The target is a DUF4240 domain-containing protein from Cellulomonas composti, or possibly one domain of it. The site is a largely helical surface, rich in acidic side chains, with an adjoining loop. The binder is an antibody Fv.

Target sequence: MTLDSEPPATLADFLPQFREYLGMYVPRCTYLSVCAFVAGYRWGAKDDTLGDFSEWMSERVATRPELGWPWLVLCELYPADELPDPVAFTDEQDAQAIEVLFGLLFDYYGISESTH

Starting design: VH: EVQLQQSGPELVQPGASVKISCKTSGYTFTKFGIHWVKQSHGKSLEWIGGIYLRRDNISYKQSFKDKATLTVDKSSSTAYMELNSLTSEDSAVYYCATNSFAYWGQGTLVTVSA VL: DILLTQSPAILSVSPGERVSFSCRASQSVNFSLHWFQQRINGSPRLLIEYVSILKSGIPSRFSGSGSGTDFTLTINSVESEDIADYYCQQRYSNPYTFGSGTKLEIK

The two are predicted to dock like this:
């Protein structure tokens, strides 16, 4: 296995590697750092496939359609009117939110394989 | 209201094929996906595979790759699973479910009799 | 494939008792461990996603917890409508797998 290969052209192609080797790409495995990496990936890869992920999430979470996708993802874990501040997440809260995010991204992109 | 309505029970002979339908309503069919699950009598649930409509991706459990074929008709919001070369071991209830497994069809009983 | 081992196969309890269902994974599934209820002649019903997230419409007497490879579904005070088979599921790794199930009976 090599992690030095040129990154895949799209976020969808990269997500399995990102999930598997998360700590190699973000210095702290926090929900917000992972969200920032995902959002930033399209700038570097010229990949705008996140274009309607917020709308896709809004269809799942009808109560707060004005929220950006990082907060819509948290609505899967917490009541929409009582969302916690992810800056204050415990390690366990971060880990759970990150797994939910990957699960939703895999569903959104139709990614059928996970490695570990 | 999200609903998945499956086709009715099938009684078929060994060696035949069967095609089960799963008609969906109440969500945006083309933006999500459908999974198929087998439950033999008195046994646990077994994931067969899923079809992910946003990127037209199909995934199968390896043991079902030569047994099951998953297709969709987007115009009718209907997913299909075809089972070929049926044997008595294929007798089971088959379910369709949404990609989060939050909504399930009512199940389709397939009975393969000699 | 990730094996999910549920124990025991049958739980027999009295109404109002607290009951716990065990699910053990053959390797880590992180938080991608989910619980289903299946009543007789019914379709599976998703109760809990990602270890501990109670789905909308599911009574608060249901809860989930777990660490590493060991996971627990708990019913705080069992009611007669809880008579069902209970399954855990992992969606961490393909193929997705379900546990063997635990049947809940009321004495």
């Amino acid at each position: 296995m090599t992690l030095d290969s040129e990154p895949p052209a799209t976020l969808a192609d990269f997500l399995p590697q990102f999930r598997e080797y998360l700590g190699m790409y973000v210095p702290r495995c926090t929900y917000l750092s992972v969200c920032a990496f995902v959002a930033g990936y399209r700038w570097g890869a010229k990949d705008d496939t996140l274009g309607d992920f917020s709308e896709w999430m809004s269809e799942r979470v009808a109560t707060r359609p004005e929220l950006g996708w990082p907060w819509l993802v948290l609505c899967e874990l917490y009541p929409a009117d009582e969302l916690p501040d992810p800056v204050a997440f415990t390690d366990e809260q971060d880990a759970q939110a990150i797994e939910v995010l990957f699960g939703l991204l895999f569903d959104y992109y139709g990614i059928s394989e996970s490695t570990h | 209201e999200v609903q998945l309505q499956q086709s009715g029970p099938e009684l078929v002979q060994p060696g035949a094929s069967v095609k089960i339908s799963c008609k969906t309503s109440g969500y945006t069919f083309t933006k999500f996906g459908i999974h198929w699950v087998k439950q033999s009598h008195g046994k646990s649930l077994e994931w067969i595979g899923g079809i992910y409509l946003r990127r037209d991706n199909i995934s199968y459990k390896q043991s079902f790759k030569d047994k099951a074929t998953l297709t969709v008709d987007k115009s009718s919001s209907t997913a299909y699973m075809e089972l070929n070369s049926l044997t008595s071991e294929d007798s089971a209830v088959y379910y369709c479910a949404t990609n989060s497994f939050a909504y399930w069809g009512q199940g389709t009983l397939v009975t393969v009799s000699a | 494939d990730i094996l999910l081992t549920q124990s025991p196969a049958i739980l027999s309890v009295s109404p109002g008792e607290r009951v716990s269902f065990s699910c053990r994974a053959s390797q880590s599934v992180n938080f991608s461990l989910h619980w289903f209820q299946q009543r007789i002649n019914g379709s599976p019903r998703l109760l809990i996603e990602y270890v501990s997230i109670l789905k909308s419409g599911i009574p608060s007497r249901f809860s989930g917890s777990g660490s590493g490879t060991d996971f627990t579904l708990t019913i705080n005070s069992v009611e007669s409508e809880d008579i069902a088979d209970y399954y855990c599921q992992q969606r961490y790794s393909n193929p997705y797998t379900f546990g063997s199930g635990t049947k809940l009976e009321i004495k």

The structures and binding effects described here may be plausible, but all are computed and none is measured. Numbering runs sequentially along each chain. Residues marked heavy or light belong to the binder, and the rest to the target. Each variant is built on and compared with the incumbent, the best design so far.

Q: What happens if we swap light tyrosine 92 to glutamine, in CDR-L3?

A: Predicted affinity falls sharply. The tyrosine rests against Arg19 and Glu99, and its backbone hydrogen-bonds to Arg19. With glutamine, no reliable binding pose emerges. Since glutamine offers the same backbone groups, the ring is probably what is missed.

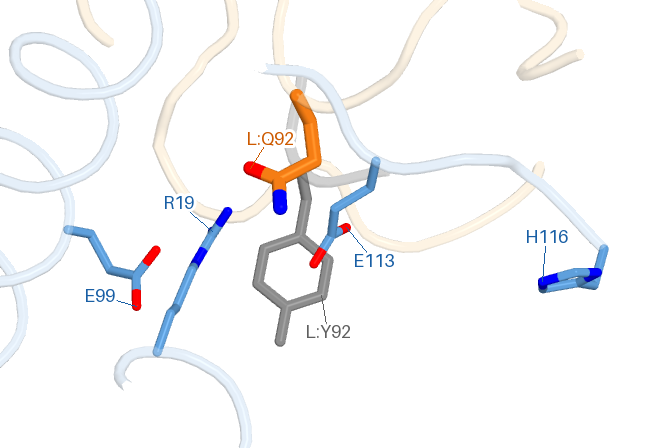
Light tyrosine 92 to glutamine near Arg19 and Glu99, with the old side chain gray, the new one orange and target residues blue. The close-ups each come from a single predicted structure, whose polar contacts are dashed; a bond that most other predictions lack is treated as absent in the text.

Q: What about heavy phenylalanine 32 to glutamate, in CDR-H1, with light isoleucine 53 to leucine, in CDR-L2?

A: Predicted binding is about the same. Glutamate trades packing on Trp56 and Arg60 for a salt bridge to Arg60, while leucine keeps the contact with Leu77. Heavy Arg55 gains a salt bridge to Asp13 and heavy Arg54 loses one to Asp52, so the changes may cancel.

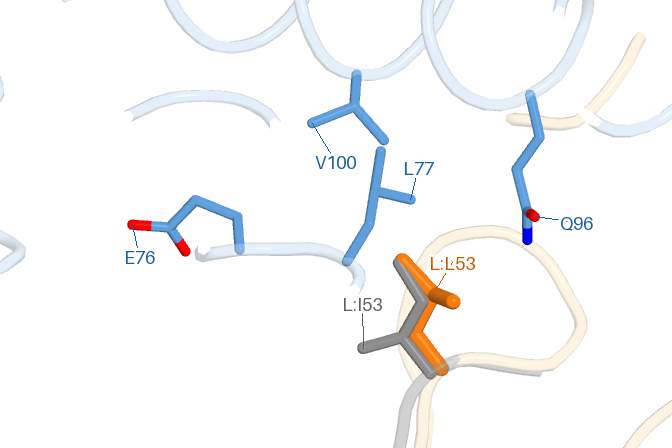
Light isoleucine 53 to leucine, beside Glu76 and Leu77.

Q: And heavy phenylalanine 32 to leucine?

A: Predicted affinity barely moves. Leucine makes no lasting target contact, which suggests that the ring's packing on Trp56 and Arg60 contributes little.

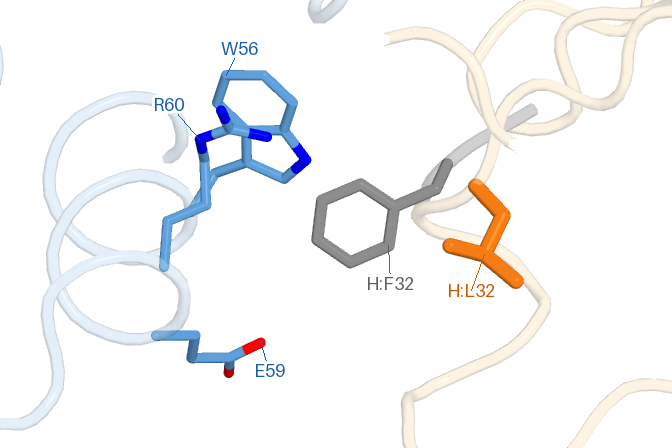
Heavy phenylalanine 32 to leucine, near Trp56 and Arg60.

Q: Suppose we pair heavy phenylalanine 32 to tyrosine with heavy serine 59 to histidine, in CDR-H2?

A: This variant is a better predicted binder and becomes the incumbent. Tyrosine still lies against Trp56. Where serine only grazed Ser112, the longer histidine packs against it and hydrogen-bonds to the Gly110 backbone. Light Asn94 also gains a backbone hydrogen bond with Glu113. A firmer hold on this loop may explain the gain, though neither swap is tested alone.

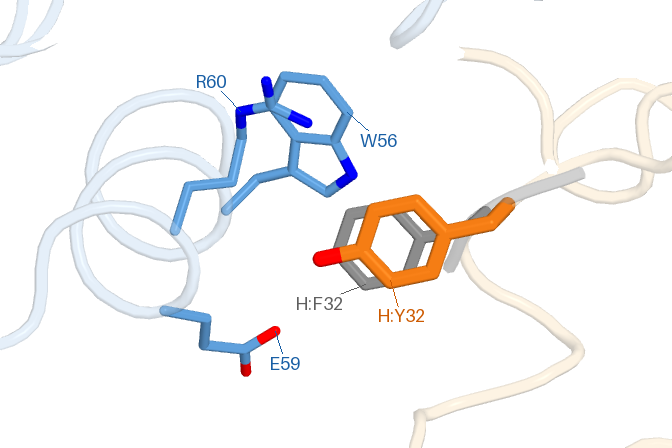
Heavy phenylalanine 32 to tyrosine, near Trp56 and Arg60.

Q: How do heavy lysine 31 to arginine and light phenylalanine 31 to tyrosine, both in first CDRs, fare together?

A: Predicted binding is essentially unchanged. Arginine keeps the salt bridges to Glu55 and Glu59 and adds Asp52. Tyrosine preserves the packing on Ala95, Gln96 and Glu99 but loses Glu92. Both swaps conserve the side chain's character, which may explain the tie.

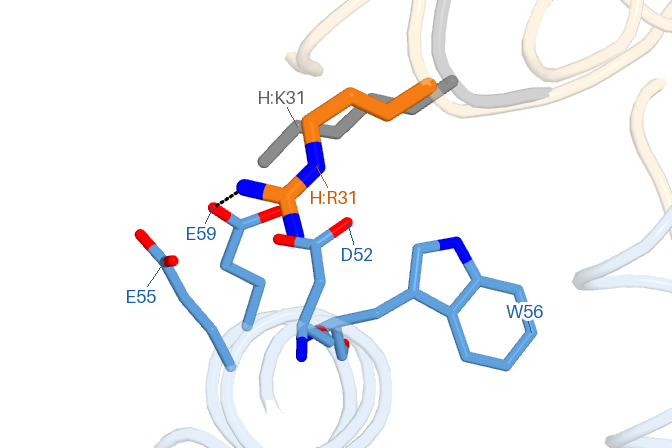
Heavy lysine 31 to arginine, among Asp52, Glu55 and Glu59.

Q: What if we combine heavy tyrosine 32 to phenylalanine, heavy histidine 59 to serine and light asparagine 94 to phenylalanine, in CDR-L3?

A: Predicted binding is much weaker. Heavy Phe32 still meets Trp56, but serine gives up histidine's contacts with Gly110 and Ser112. Light Phe94 stays against Ser112 yet loses the backbone bond with Glu113. The loop appears to favor side chains that can reach it and hydrogen-bond, though the blame cannot be divided.

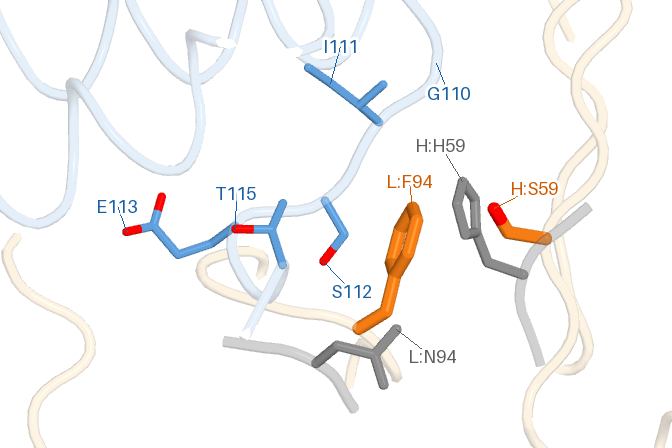
Light asparagine 94 to phenylalanine and heavy histidine 59 to serine, along Gly110, Ser112 and Glu113.

Q: What comes of heavy arginine 54 to tyrosine, in CDR-H2, with light tyrosine 92 to asparagine?

A: The pair is predicted to destabilize the complex greatly. The neutral tyrosine cannot keep arginine's salt bridge to Asp52, and packs on Thr49 and Tyr109 instead of Tyr108. Asparagine leaves Arg19 for the Glu113 backbone. The binder shifts, and heavy Asn57 and heavy His59 lose their bonds to Gly110. Either swap could be responsible.

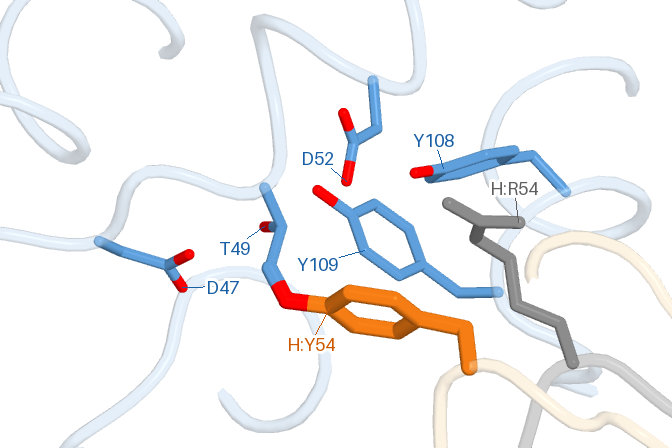
Heavy arginine 54 to tyrosine, near Thr49, Asp52, Tyr108 and Tyr109.

Q: Consider heavy tyrosine 52 to phenylalanine, light phenylalanine 31 to tryptophan and light serine 32 to proline. What follows?

A: This is a far poorer predicted binder, with no dependable pose. In the incumbent, heavy Tyr52 of CDR-H2 lies on Gly110, while the two CDR-L1 residues meet the helix bearing Glu99. A missing hydroxyl, a bulkier ring or proline's rigid backbone could each upset that fit.

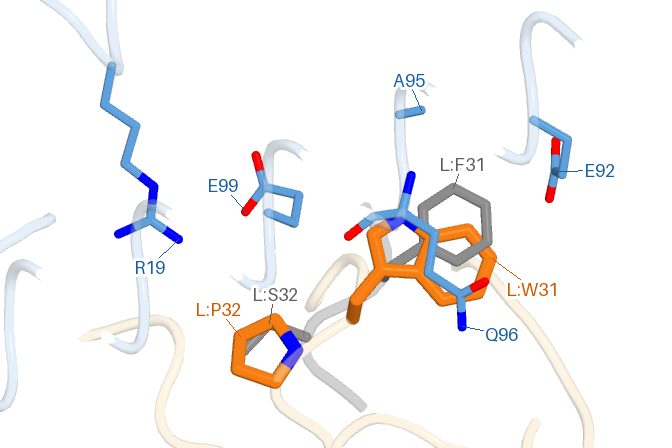
Light phenylalanine 31 to tryptophan and light serine 32 to proline, near Ala95, Gln96 and Glu99.

Q: How about heavy tyrosine 52 to glycine, heavy arginine 54 to valine and light tyrosine 92 to serine?

A: Predicted affinity falls steeply. Glycine and serine no longer hold Gly110 and Arg19, respectively. Valine packs on Tyr108 and Tyr109 but has no charge to offer Asp52. These much smaller side chains probably leave the interface underfilled.

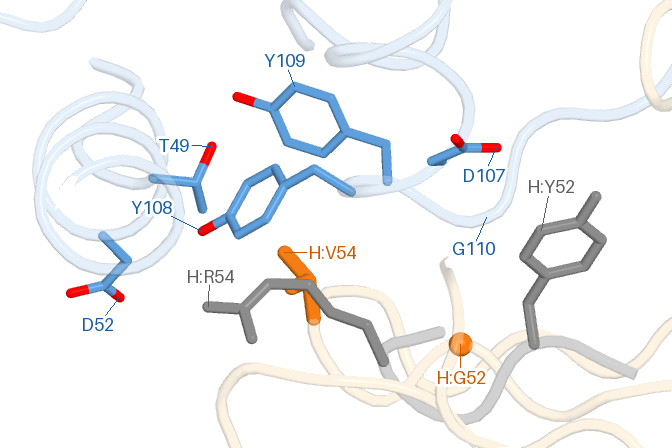
Heavy arginine 54 to valine and heavy tyrosine 52 to glycine, near Asp52, Tyr108 and Gly110.

Q: What do heavy tyrosine 52 to lysine and light tyrosine 50 to serine, in CDR-L2, do?

A: They are predicted to destabilize the complex severely, and no convincing pose remains. The heavy tyrosine covers Gly110, and the light one spans Glu99 and Val100. Neither flexible lysine nor small serine supplies a comparable flat surface, though their effects cannot be separated.

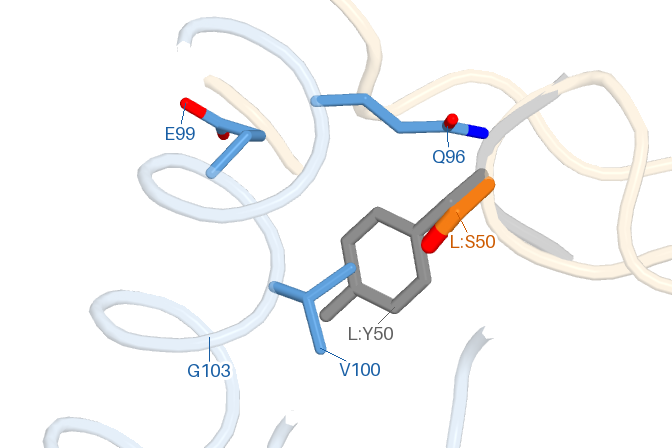
Light tyrosine 50 to serine near Gln96, Glu99 and Val100, with the variant laid onto the earlier design's pose.

Q: What does heavy lysine 31 to arginine do on its own?

A: Predicted affinity holds level. Arginine exchanges Glu55 for Asp52 while retaining Glu59 and the backbone bond to Trp56. This acidic patch seems to accept either positive side chain.

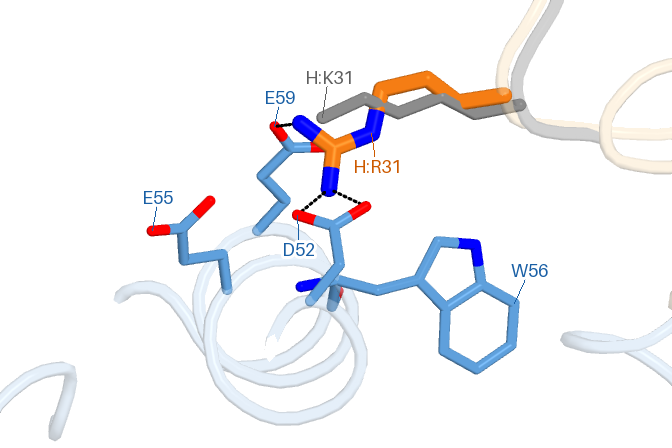
Heavy lysine 31 to arginine, beside Asp52, Glu55 and Glu59.

Q: And light serine 32 to glutamine?

A: Predicted binding is weaker. Glutamine adds a hydrogen bond to Glu99, which serine simply rests against. But light Tyr50 loses Glu99, light Ser52 loses Gln96, and light Ile53 loses Glu76. The longer side chain may buy its bond by displacing CDR-L2.

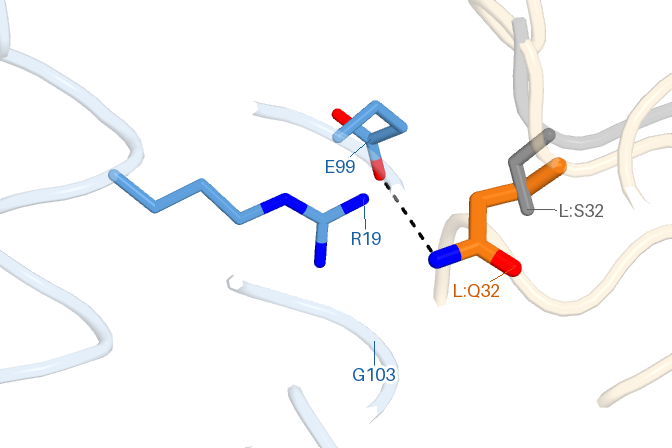
Light serine 32 to glutamine, near Arg19 and Glu99.

Q: What if the light chain takes asparagine 30 to serine, serine 52 to threonine and isoleucine 53 to valine?

A: Predicted affinity rises, and all three swaps enter the incumbent. Serine, in CDR-L1, packs on Glu99 where asparagine hydrogen-bonded. In CDR-L2, threonine keeps the bond to Gln96, and valine keeps Leu77 while releasing Glu76. Heavy Arg55 loses its salt bridge to Asp13. These contacts do not explain the gain.

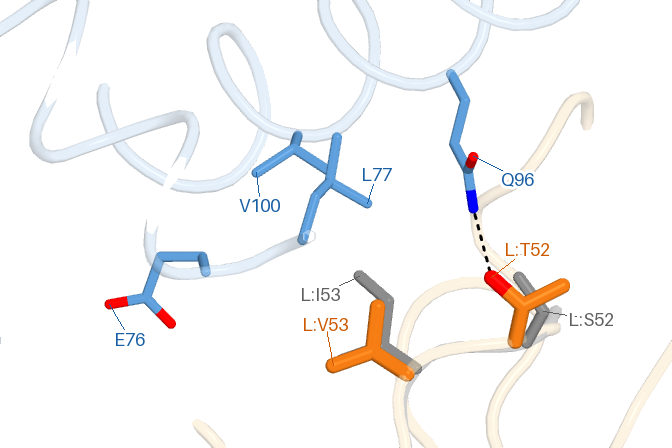
Light isoleucine 53 to valine and light serine 52 to threonine, near Glu76, Leu77 and Gln96.

Q: What about heavy asparagine 99 to leucine, in CDR-H3?

A: The swap is predicted to stabilize the complex and is carried forward. Asparagine only brushes Asp107, and leucine has no persistent target contact. However, heavy Ser100 now hydrogen-bonds to Asp107, heavy Tyr52 packs on it, and heavy Arg55 regains Asp13. Leucine may act indirectly, by positioning its neighbors.

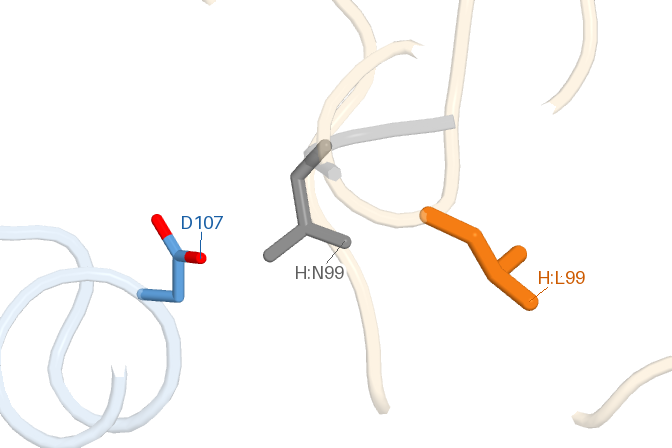
Heavy asparagine 99 to leucine, near Asp107.

Q: How does heavy tyrosine 32 to phenylalanine fare with light serine 32 to arginine?

A: The variant is a poorer predicted binder. Phenylalanine adds Glu59 and Arg60 to the Trp56 contact. Arginine forms a salt bridge to Glu99 and reaches Phe102 and Phe106, but brings its positive charge close to Arg19. Light Tyr50 and light Tyr92 both lose Glu99. Crowding would fit the glutamine result too, although the heavy swap may contribute.

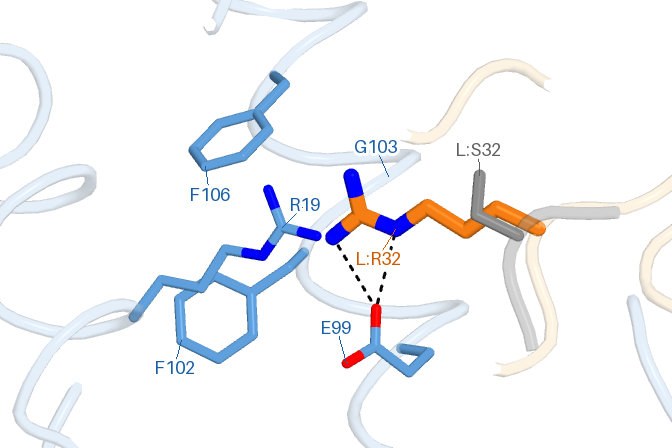
Light serine 32 to arginine, among Arg19, Glu99, Phe102 and Phe106.

Q: Suppose we make heavy tyrosine 32 to leucine, light tyrosine 50 to serine and light tyrosine 92 to phenylalanine?

A: Predicted binding is far weaker. The binder moves, leaving leucine just skimming Glu59 and serine just skimming Thr63, away from their former partners. Phenylalanine loses Arg19 and Glu99. Leucine was tolerated earlier, so suspicion falls more on the light swaps.

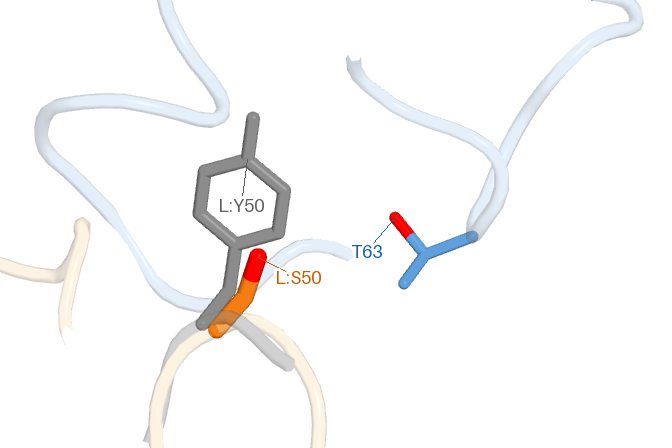
Light tyrosine 50 to serine near Thr63, with the old binder laid onto the new pose.

Q: What happens with light serine 30 to tyrosine?

A: Predicted affinity falls. Serine sits against Glu99, whereas tyrosine hardly reaches it. The large ring may not fit the space that serine uses.

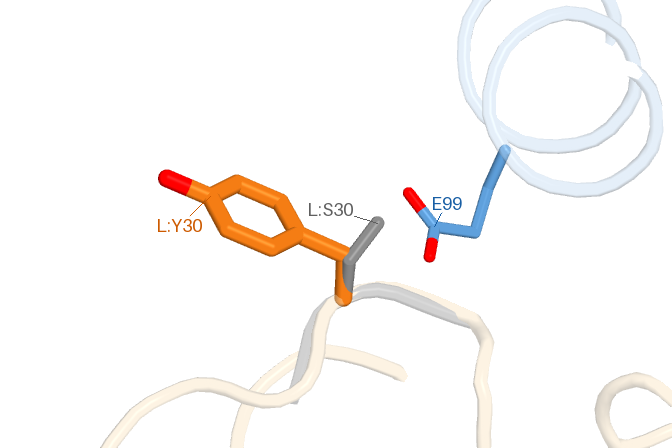
Light serine 30 to tyrosine, beside Glu99.

The best design overall carries heavy Tyr32, His59 and Leu99 with light Ser30, Thr52 and Val53. Its predicted binding is far stronger than the starting design's, and its interface is modelled with confidence.

Final design: VH: EVQLQQSGPELVQPGASVKISCKTSGYTFTKYGIHWVKQSHGKSLEWIGGIYLRRDNIHYKQSFKDKATLTVDKSSSTAYMELNSLTSEDSAVYYCATLSFAYWGQGTLVTVSA VL: DILLTQSPAILSVSPGERVSFSCRASQSVSFSLHWFQQRINGSPRLLIEYVTVLKSGIPSRFSGSGSGTDFTLTINSVESEDIADYYCQQRYSNPYTFGSGTKLEIK

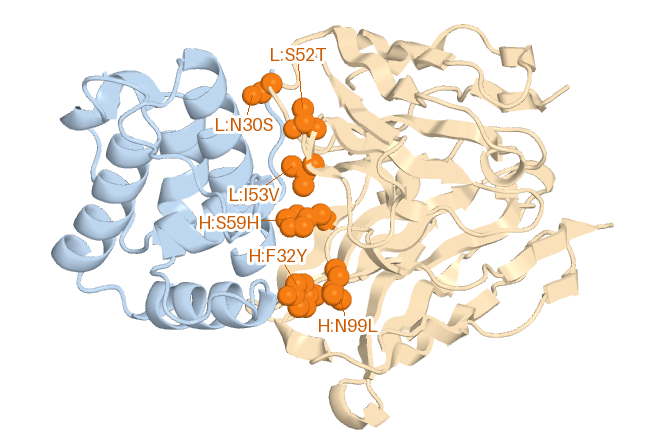
The final complex, with the target pale blue, the binder pale orange and side chains that differ from the start as orange spheres.

What does this target want? The predictions favor tyrosine at light 92, against Arg19 and Glu99, with small side chains at light 30 and 32. They also favor keeping light Tyr50 on Glu99 and Val100, heavy Tyr52 on Asp107 and Gly110, and heavy Arg54 on Tyr108, although these change only alongside other swaps. With the same caveat, the target's loop suits hydrogen-bonding side chains such as heavy His59 and light Asn94, and Gln96 and Leu77 suit light Thr52 and Val53. Leucine is favored over asparagine at heavy 99. Heavy 31 accepts either lysine or arginine, and heavy 32 is fairly tolerant.

The predictions argue against stripping rings from those three tyrosine positions or adding bulk at light 30 and 32. A new hydrogen bond or salt bridge to Glu99 can come with weaker predicted binding when neighboring contacts are lost.